Mutating a nanobody against dihydroneopterin aldolase

Our target is dihydroneopterin aldolase from Alphaproteobacteria: MDDVEEMEVHQRIFLRDYEVVASIGIHEFERKNPQRIIVDVSLEISGDAQKRSAEDRIETVLDYDFLRDCIRDIVIDRHFNLQETLCAEILEICLGPEAVVGARVSTRKPDVYPDCDSVGVEMEFRKGLPEL

Our starting nanobody, numbered sequentially along its chain: QVQLQESGGGLVQAGGSLRLSCAASGSIANAFGLGWYRQAPGKQRELVAAIFKGGTINYANSVKGRFTISRDNAANTVYLQMNSLKPEDTAVYYCNVYELSVLTPSKTYWGQGTQVTVSS

Computed backbone of the complex, before any changes:
């Protein structure tokens, strides 16, 4: 009888259009010339974390500065051959905090083609109930 | 294609231990995530533990401190060590491999499950 659920708000925390400069790609000019990469992150937050945030407390709130720093640390002083490798590493970092029950990450190269905004990779993983 | 087979389930008294194994028919070294899920009768399947390619590990709060997930890439096997078992841990336990892909939909592979029954 105590399993009657209240209506639940689904909360996401996001970082949009975060720009980093990364050494990425398989071509020689890409190895010599780091390029702009635009990163989007969307994090689904657990009900327990939502309750703590609703109490206007900072004790376990996810920190946007920390997320930005983690992404920067992933790209600093290294070369990636494939965008999916970078995207997957960012995704894994985003899944580390207990409060995060799912994450969606995209990385985009905005400077590849003059006739489209960008080309990129998007990945998503949900910890809870996996897709059948 | 990866085929998964769980083993190590059974009947155990409360407070006891079991070790589950999940043997994969192919390499798991490049899988994004490896996991153990469980489903009790009348309940939804839930995550128990996950280990990701870079070494990040997650546990459900209900099993934290009692269960340990590990992997042996050379043996293509994922393990779940379950200690201090409680009757509420009774469920079918499923092994899961999650592969990310750019050119095809990401794929999830499941084993057939192994029953764990914890008697009081």
């Amino acid at each position: 009888m105590d399993d009657v659920e209240e209506m639940e708000v689904h909360q996401r925390i996001f970082l949009r259009d975060y720009e980093v400069v990364a050494s990425i790609g398989i071509h020689e000019f890409e190895r010599k010339n780091p390029q702009r990469i635009i990163v989007d992150v969307s994090l689904e937050i657990s009900g327990d974390a939502q309750k703590r945030s609703a109490e206007d407390r900072i004790e376990t709130v996810l920190d946007y500065d920390f997320l930005r720093d983690c992404i920067r640390d992933i790209v600093i002083d290294r070369h990636f051959n494939l965008q999916e490798t970078l995207c997957a590493e960012i995704l894994e970092i985003c899944l580390g905090p207990e409060a995060v029950v799912g994450a969606r990450v995209s990385t985009r190269k905005p400077d590849v083609y003059p006739d489209c905004d960008s080309v990129g990779v998007e990945m998503e993983f949900r910890k809870g109930l996996p897709e059948l | 294609q990866v085929q998964l087979q769980e083993s190590g389930g059974g009947l155990v008294q409360a407070g006891g231990s079991l070790r589950l194994s999940c043997a994969a028919s192919g390499s798991i070294a490049n899988a994004f995530g490896l996991g153990w899920y469980r489903q009790a009768p009348g309940k939804q399947r839930e995550l128990v533990a996950a280990i990701f390619k870079g070494g990040t590990i997650n546990y459900a709060n209900s099993v934290k401190g009692r269960f340990t997930i590990s992997r042996d890439n050379a043996a293509n096997t994922v393990y779940l060590q379950m200690n201090s078992l409680k009757p509420e841990d009774t469920a079918v336990y499923y092994c899961n491999v999650y592969e990310l892909s750019v050119l095809t939909p990401s794929k999830t592979y499941w084993g057939q499950g192994t029953q764990v029954t914890v008697s009081s």

Every structure and binding effect here is a prediction drawn from modelled interfaces, not a measurement.

We begin with S106D. The binder's Ser106, in CDR3, has no consistent contact with the target. So here's the deal with this mutant: it is predicted to bind better than the starting design, and it becomes our reference. The new aspartate just grazes the target's Glu124. Two acids would not normally attract, so the contacts don't explain the gain.

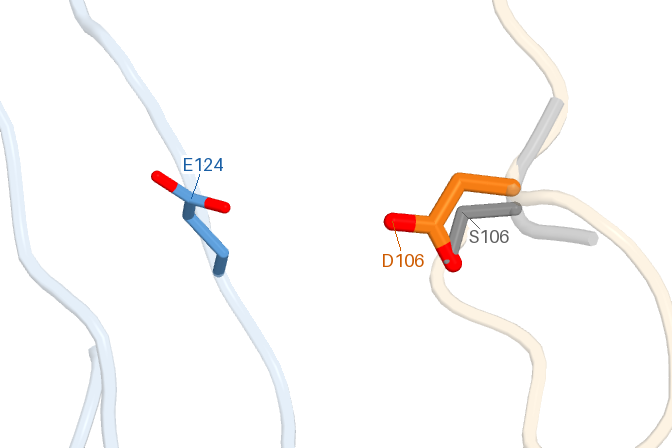
S106D near the target's Glu124, with the old side chain in gray, the new one in orange and target residues in blue. Only one of the repeated predictions is pictured each time, with dashes for its possible hydrogen bonds; the description keeps to bonds found in a majority of the models.

Now take K53Y+D106Y. The binder's Lys53, in CDR2, lightly touches the target's Glu92, and Asp106 grazes Glu124. This mutant is a far weaker predicted hit than the reference. The model cannot place it reliably on the target. Losing a positive charge beside an acidic helix might hurt, as might the added bulk, but we cannot separate the two mutations.

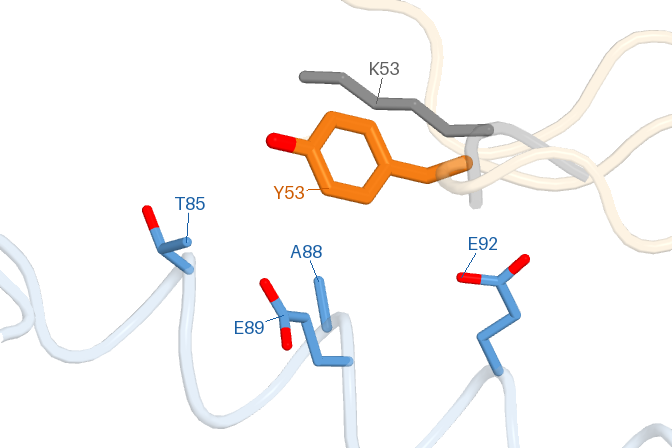
K53Y, with the target's Thr85, Ala88, Glu89 and Glu92.

In CDR1 we have G33A, at a glycine with no steady target contact. Next to the reference, this mutant is predicted to bind better, so we carry Ala33 forward with Asp106. Its methyl group rests against Phe125, on a target strand. It probably fills a small gap beside the ring, and alanine may also steady the backbone.

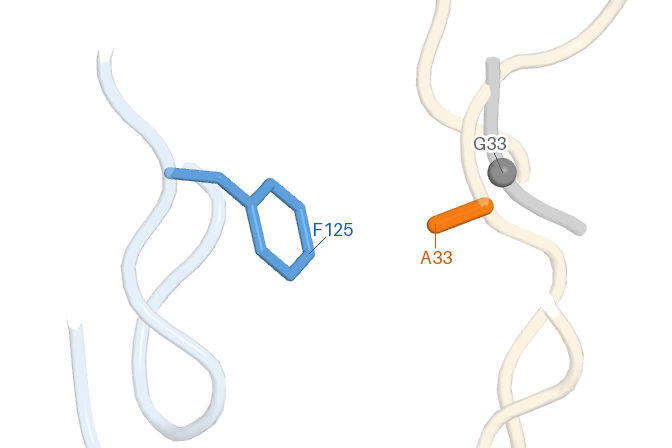
G33A and the target's Phe125.

K107L changes a CDR3 lysine that brushes Leu132, at the end of the target chain. The deal here is that the mutant is predicted to bind worse than the reference. You might expect two leucines to meet, but the new one finds no lasting contact. We may simply have traded a well-solvated charge for an exposed greasy group.

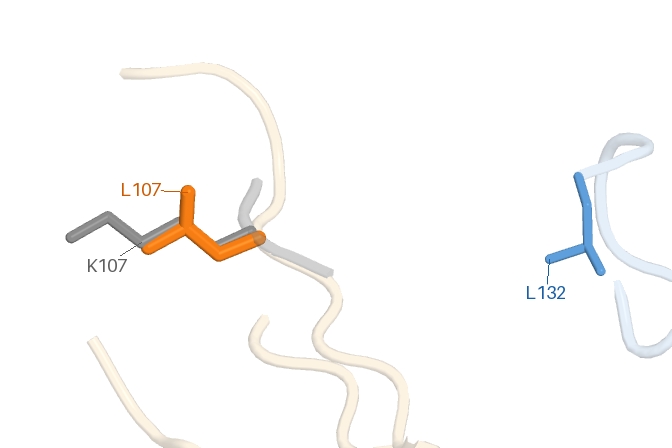
K107L and the target's Leu132.

Consider T56R, in CDR2. The binder's Thr56 lies against the target's Glu92 and hydrogen-bonds to it through both backbone and side chain. The mutant comes out as a weaker predicted hit than the reference. Arginine keeps the backbone bond and reaches the target's Ile93, but the side-chain bond goes, and no salt bridge replaces it. The binder's Leu100 also leaves the target's Ala88. A short, well-placed hydroxyl seems to serve Glu92 better than a long, flexible positive charge.

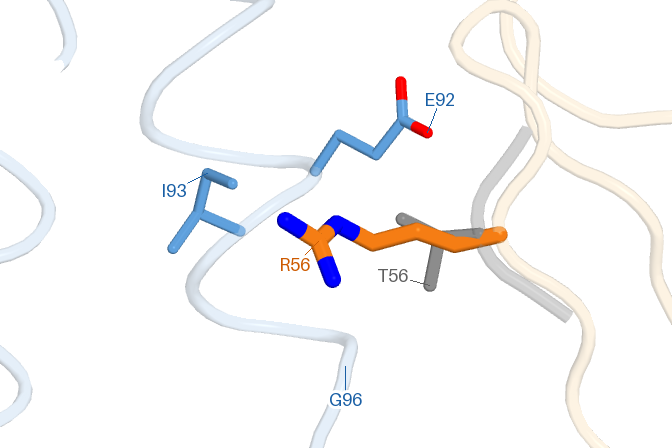
T56R beside the target's Glu92, Ile93 and Gly96.

Next comes N58V+N96Y. The binder's Asn58, in CDR2, hydrogen-bonds to the target's Lys127 and to the backbone of Leu95 and Gly96, while its Asn96, in CDR3, skims Pro130. Against the reference, this mutant is predicted to bind far worse. Val58 only leans on the target's Gly96, and Tyr96 hardly reaches Phe125. The binder's Leu100 and Val102 also lose Leu91 and Val121, respectively. Valine's side chain cannot hydrogen-bond, which is a plausible cause, though the tyrosine may contribute.

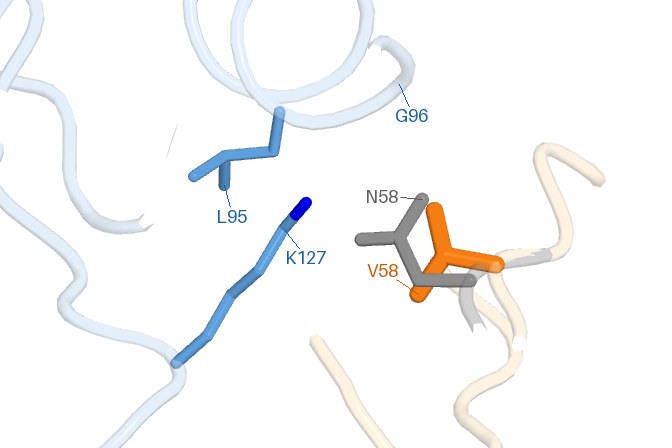
N58V, with the target's Leu95, Gly96 and Lys127.

With K107D we return to the binder lysine that brushes the target's Leu132. Here's the deal this time: predicted binding is worse than for the reference. Aspartate makes no steady contact, and again the binder's Leu100 and Val102 come away from Leu91 and Val121. Since both a hydrophobic and an acidic replacement lose ground, lysine may help position CDR3, or its charge may suit this acidic target.

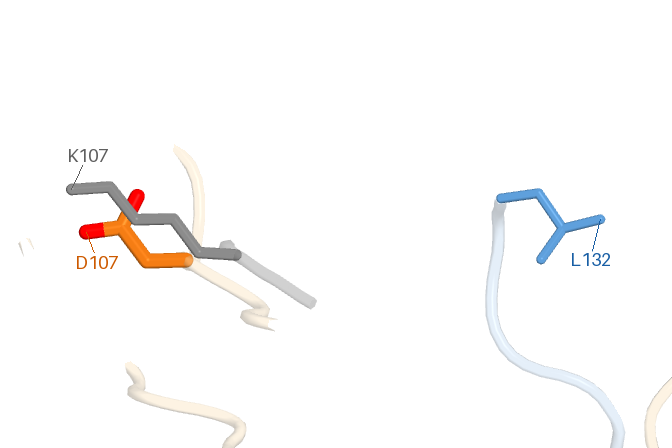
K107D and the target's Leu132.

Then there is A33Q+T56S. The binder's Ala33 sits against the target's Phe125, and Thr56 hydrogen-bonds to Glu92. This pair gives a much weaker predicted hit than the reference. Yet both new residues keep those interactions. Elsewhere, the binder's Phe32 loses Ala88 and its Trp110 picks up Leu132. Glutamine might crowd a space that suits alanine, or the threonine methyl might matter, but the contacts don't account for so large a drop.

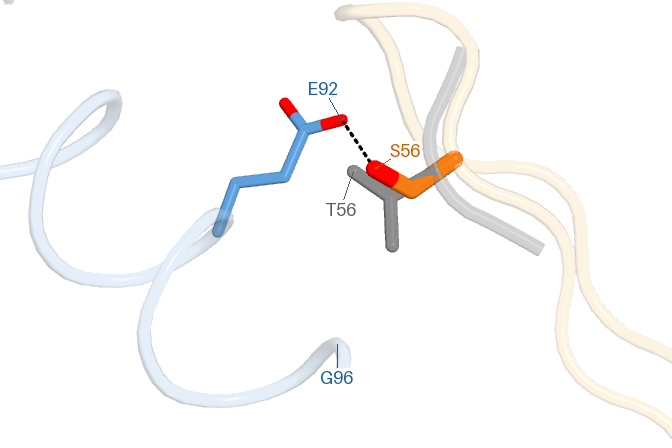
T56S beside the target's Glu92 and Gly96.

G54S+T56L alters two CDR2 residues that hold the target's Glu92, Gly54 through its backbone and Thr56 through backbone and hydroxyl. Next to the reference, the mutant is expected to bind far worse. Ser54 does hydrogen-bond to Glu92, but the backbone bonds from binder positions 54, 55 and 56 all disappear. Leu56 lies against the target's Gly96 instead, and the binder's Leu100 loses Leu91. The likely problem is that the loop no longer cradles the carboxylate, and either mutation could be responsible.

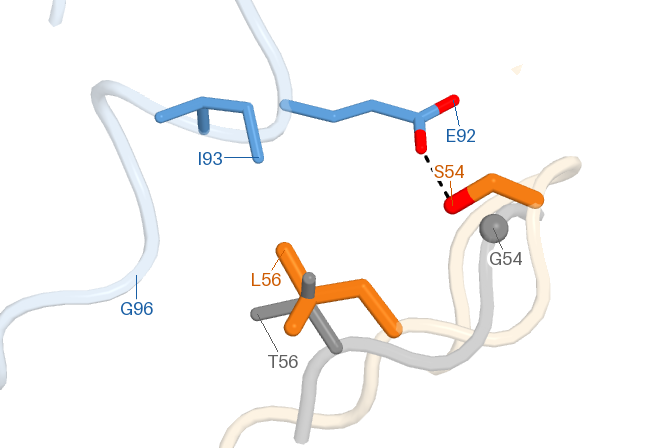
G54S+T56L, with the target's Glu92, Ile93 and Gly96.

Now for F52L+G54S. The binder's Phe52, in CDR2, presses against the target's Glu92, Leu95 and Phe125, and Gly54 offers its backbone to Glu92. The deal with this mutant is that it is predicted to bind far worse than the reference. No trustworthy binding arrangement emerges. Leucine may be too small to bridge helix and strand as the ring does, but the serine could also disturb the loop.

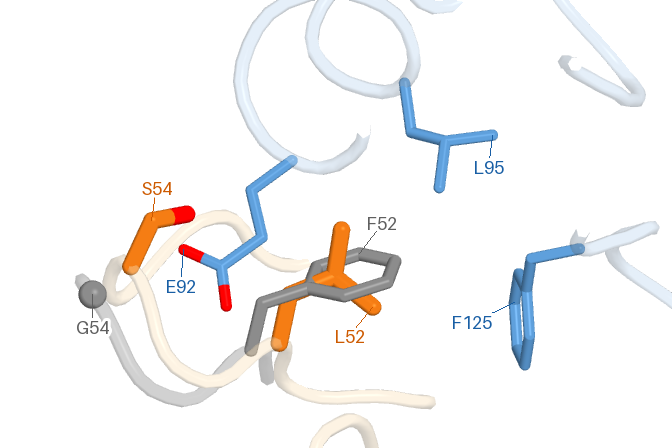
F52L+G54S, with the target's Glu92, Leu95 and Phe125.

L100S+D106H takes us to CDR3. The binder's Leu100 nestles among the target's Ala88, Leu91 and Met123, while Asp106 grazes Glu124 and Leu132. We get a far weaker predicted hit than the reference. Ser100 only skims Glu84 and Met123, and His106 makes glancing contacts with Glu122, Met123, Glu124 and Glu131. The binder's Tyr98 gains a hydrogen bond to the Glu124 backbone, evidently not enough. Uncovering a hydrophobic patch is probably costly, although we have also given up the helpful Asp106.

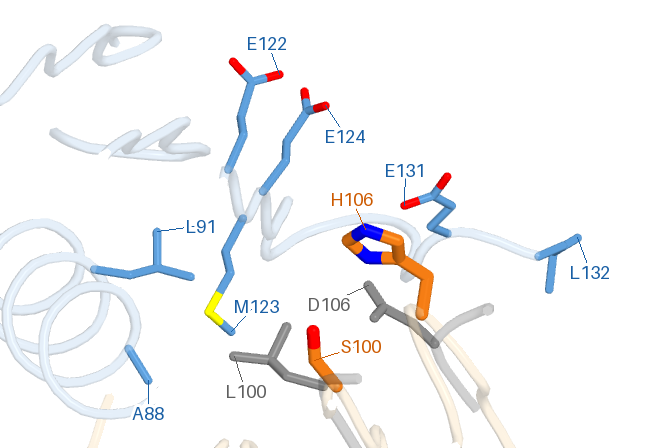
L100S+D106H, with target residues including Ala88, Leu91, Met123 and Glu124.

Let's look at G54W+V102A. The binder's Gly54 makes its backbone bond to the target's Glu92, and Val102, in CDR3, touches Glu84 and Val121. Compared with the reference, this mutant is predicted to bind better, so both mutations join Ala33 and Asp106 in the new reference. Trp54 keeps the backbone bond and lies along the target helix, over Ala88, Glu89 and Glu92. The binder's Lys53 adds its own backbone bond to Glu92, while Leu100 gives up Ala88. Ala102 keeps the valine's partners. Covering more helix is an appealing explanation, but neither mutation is tested alone.

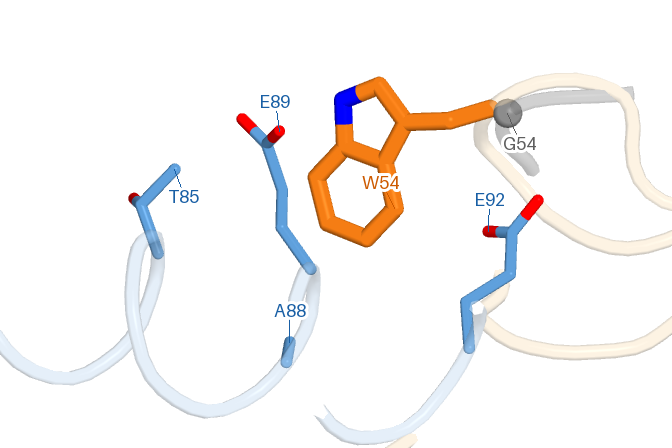
G54W, with the target's Thr85, Ala88, Glu89 and Glu92.

F52Y adds a hydroxyl to the binder ring that sits against the target's Glu92, Leu95 and Phe125. So here's the deal: the mutant is predicted to bind far worse than the reference. The model finds no convincing way to seat it. The site is probably snug and largely nonpolar, with no room or hydrogen-bond partner for the extra oxygen.

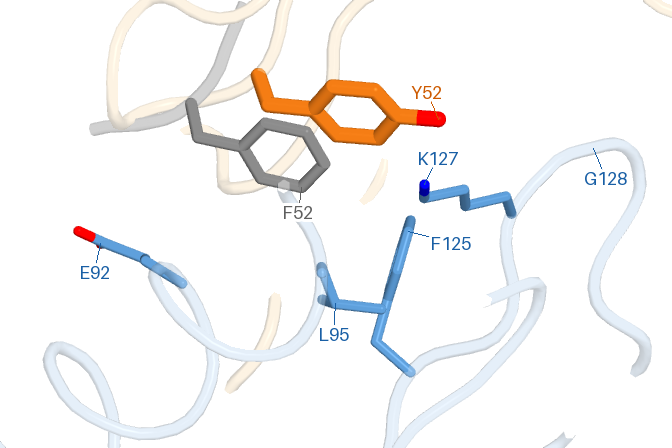
F52Y, with the target's Glu92, Leu95, Phe125, Lys127 and Gly128.

W54V replaces the binder tryptophan that covers the target's Ala88, Glu89 and Glu92. It is a much weaker predicted hit than the reference. Its position on the target is left uncertain. Lost coverage may not be the whole story, because glycine manages here with no side chain. Valine branches close to the backbone and may resist the turn that holds Glu92.

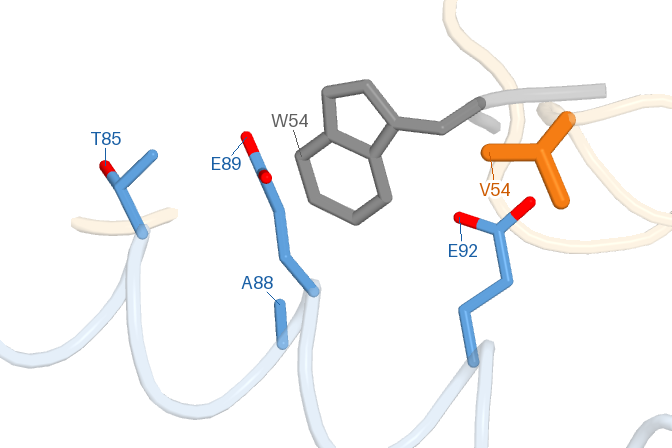
W54V, with the target's Thr85, Ala88, Glu89 and Glu92.

F52A cuts the binder's ring back to a methyl group where it meets the target's Glu92, Leu95 and Phe125. Next to the reference, this mutant is predicted to bind far worse. We get no dependable complex. Alanine presumably leaves a hole between helix and strand. Taken with the tyrosine result, this suggests a site closely fitted to phenylalanine.

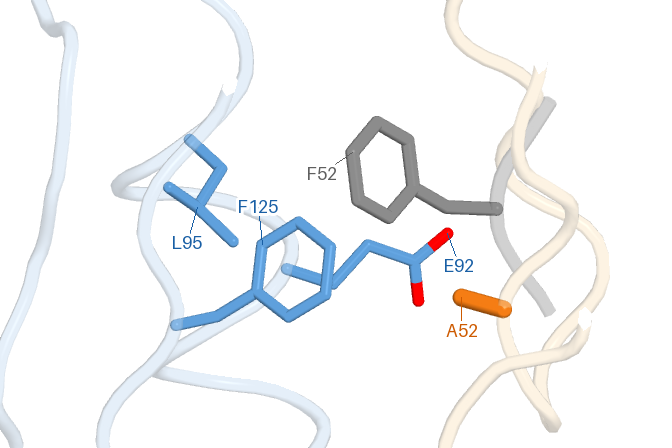
F52A, with the target's Glu92, Leu95 and Phe125.

A102H changes the CDR3 alanine touching the target's Glu84 and Val121. The deal with this one is that predicted binding is about the same, and we keep the reference. Histidine gains a hydrogen bond to Glu84 but loses Val121. These effects may cancel, or this edge of the interface may simply be tolerant.

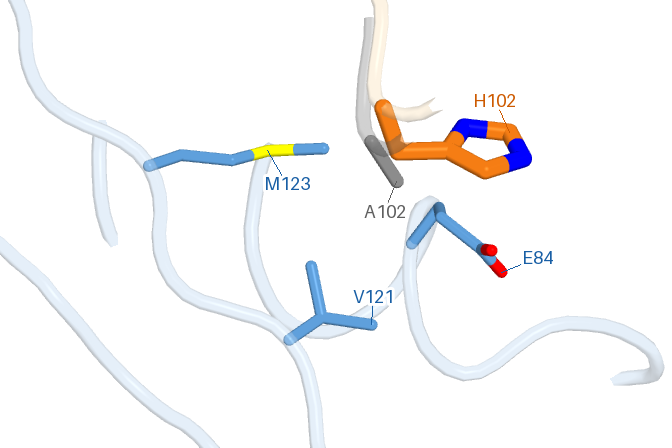
A102H, with the target's Glu84, Val121 and Met123.

W54D puts an acid in place of the binder tryptophan lying over the target's Ala88, Glu89 and Glu92. The result is a far weaker predicted hit than the reference. The model cannot settle on a placement. Besides uncovering the helix, we have put a negative charge beside two glutamates, which probably repel it.

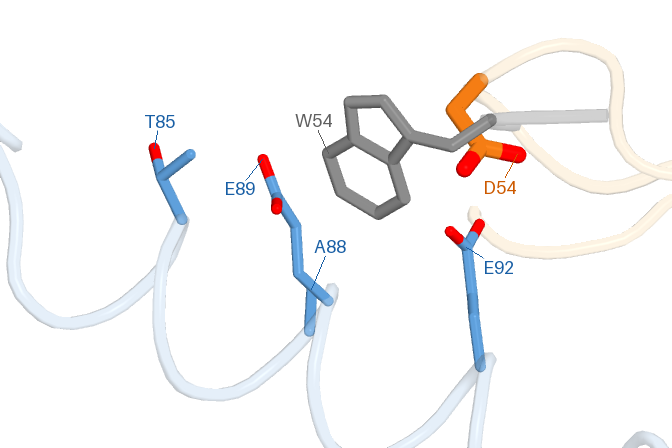
W54D, with the target's Thr85, Ala88, Glu89 and Glu92.

In CDR1, consider F32H+A33P. The binder's Phe32 spans the target's Ala88, Leu91, Glu92, Leu95 and Phe125, and Ala33 also touches Phe125. Beside the reference, this mutant is expected to bind far worse. No reliable bound structure appears. Histidine brings polarity into a hydrophobic cluster, and proline restricts the backbone and removes its amide hydrogen, so either could be the cause.

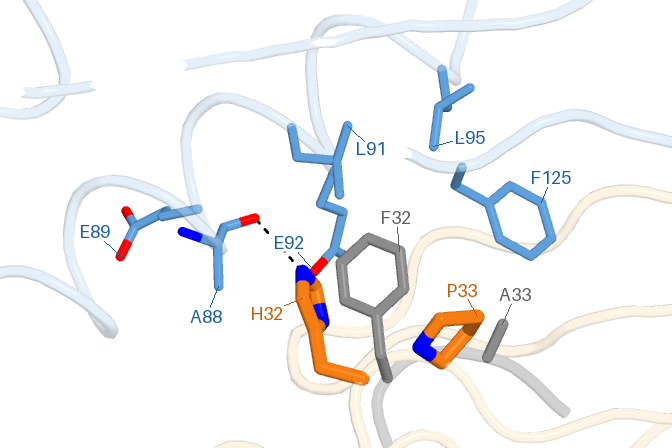
F32H+A33P, with the target's Ala88, Glu89, Leu91, Glu92, Leu95 and Phe125.

Our best design, then, is G33A+G54W+V102A+S106D. It is predicted to bind far better than the starting nanobody, and its interface is modelled with confidence.

Here is its sequence: QVQLQESGGGLVQAGGSLRLSCAASGSIANAFALGWYRQAPGKQRELVAAIFKWGTINYANSVKGRFTISRDNAANTVYLQMNSLKPEDTAVYYCNVYELSALTPDKTYWGQGTQVTVSS

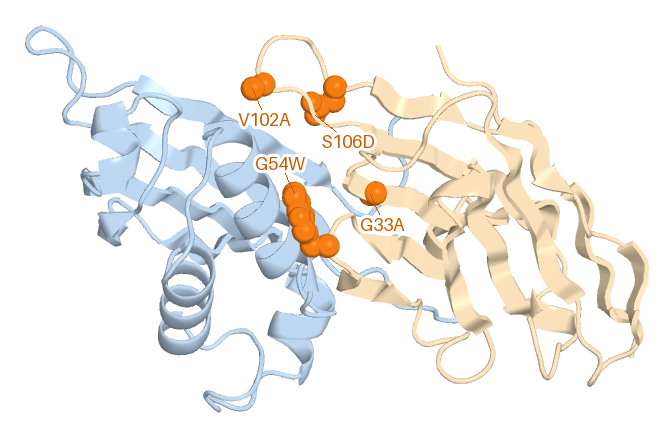
The whole final complex, with the target in pale blue, the binder in pale orange and the side chains that differ from the start as orange spheres.

So what does this target want? The predictions favor close hydrophobic cover where its helix, with Ala88, Leu91 and Leu95, meets the strand carrying Met123 and Phe125. The binder supplies that with Phe32, Phe52 and Leu100, helped by Tyr98 and a small alanine at 33. The evidence is clearest at 52, where both adding a hydroxyl and removing the ring are heavily penalized. For 32 and 100, it comes from contacts and paired mutations.

The predictions also favor a CDR2 turn that wraps the target's Glu92 in backbone hydrogen bonds from binder residues 53 to 56, with threonine's hydroxyl at 56 and tryptophan at 54 lying along the helix. Nearby, the binder's polar Asn58 and framework Tyr37 hydrogen-bond to the target's Lys127. At the margins, binder position 102 accepts alanine or histidine, while Asp106 and Lys107 are preferred for reasons their faint contacts leave open.

On these predictions, avoid valine or aspartate at 54, arginine at 56, and leucine or aspartate at 107. More tentatively, keep polar side chains out of the hydrophobic cluster, and be wary of any mutation that loosens the loop's hold on the target's Glu92.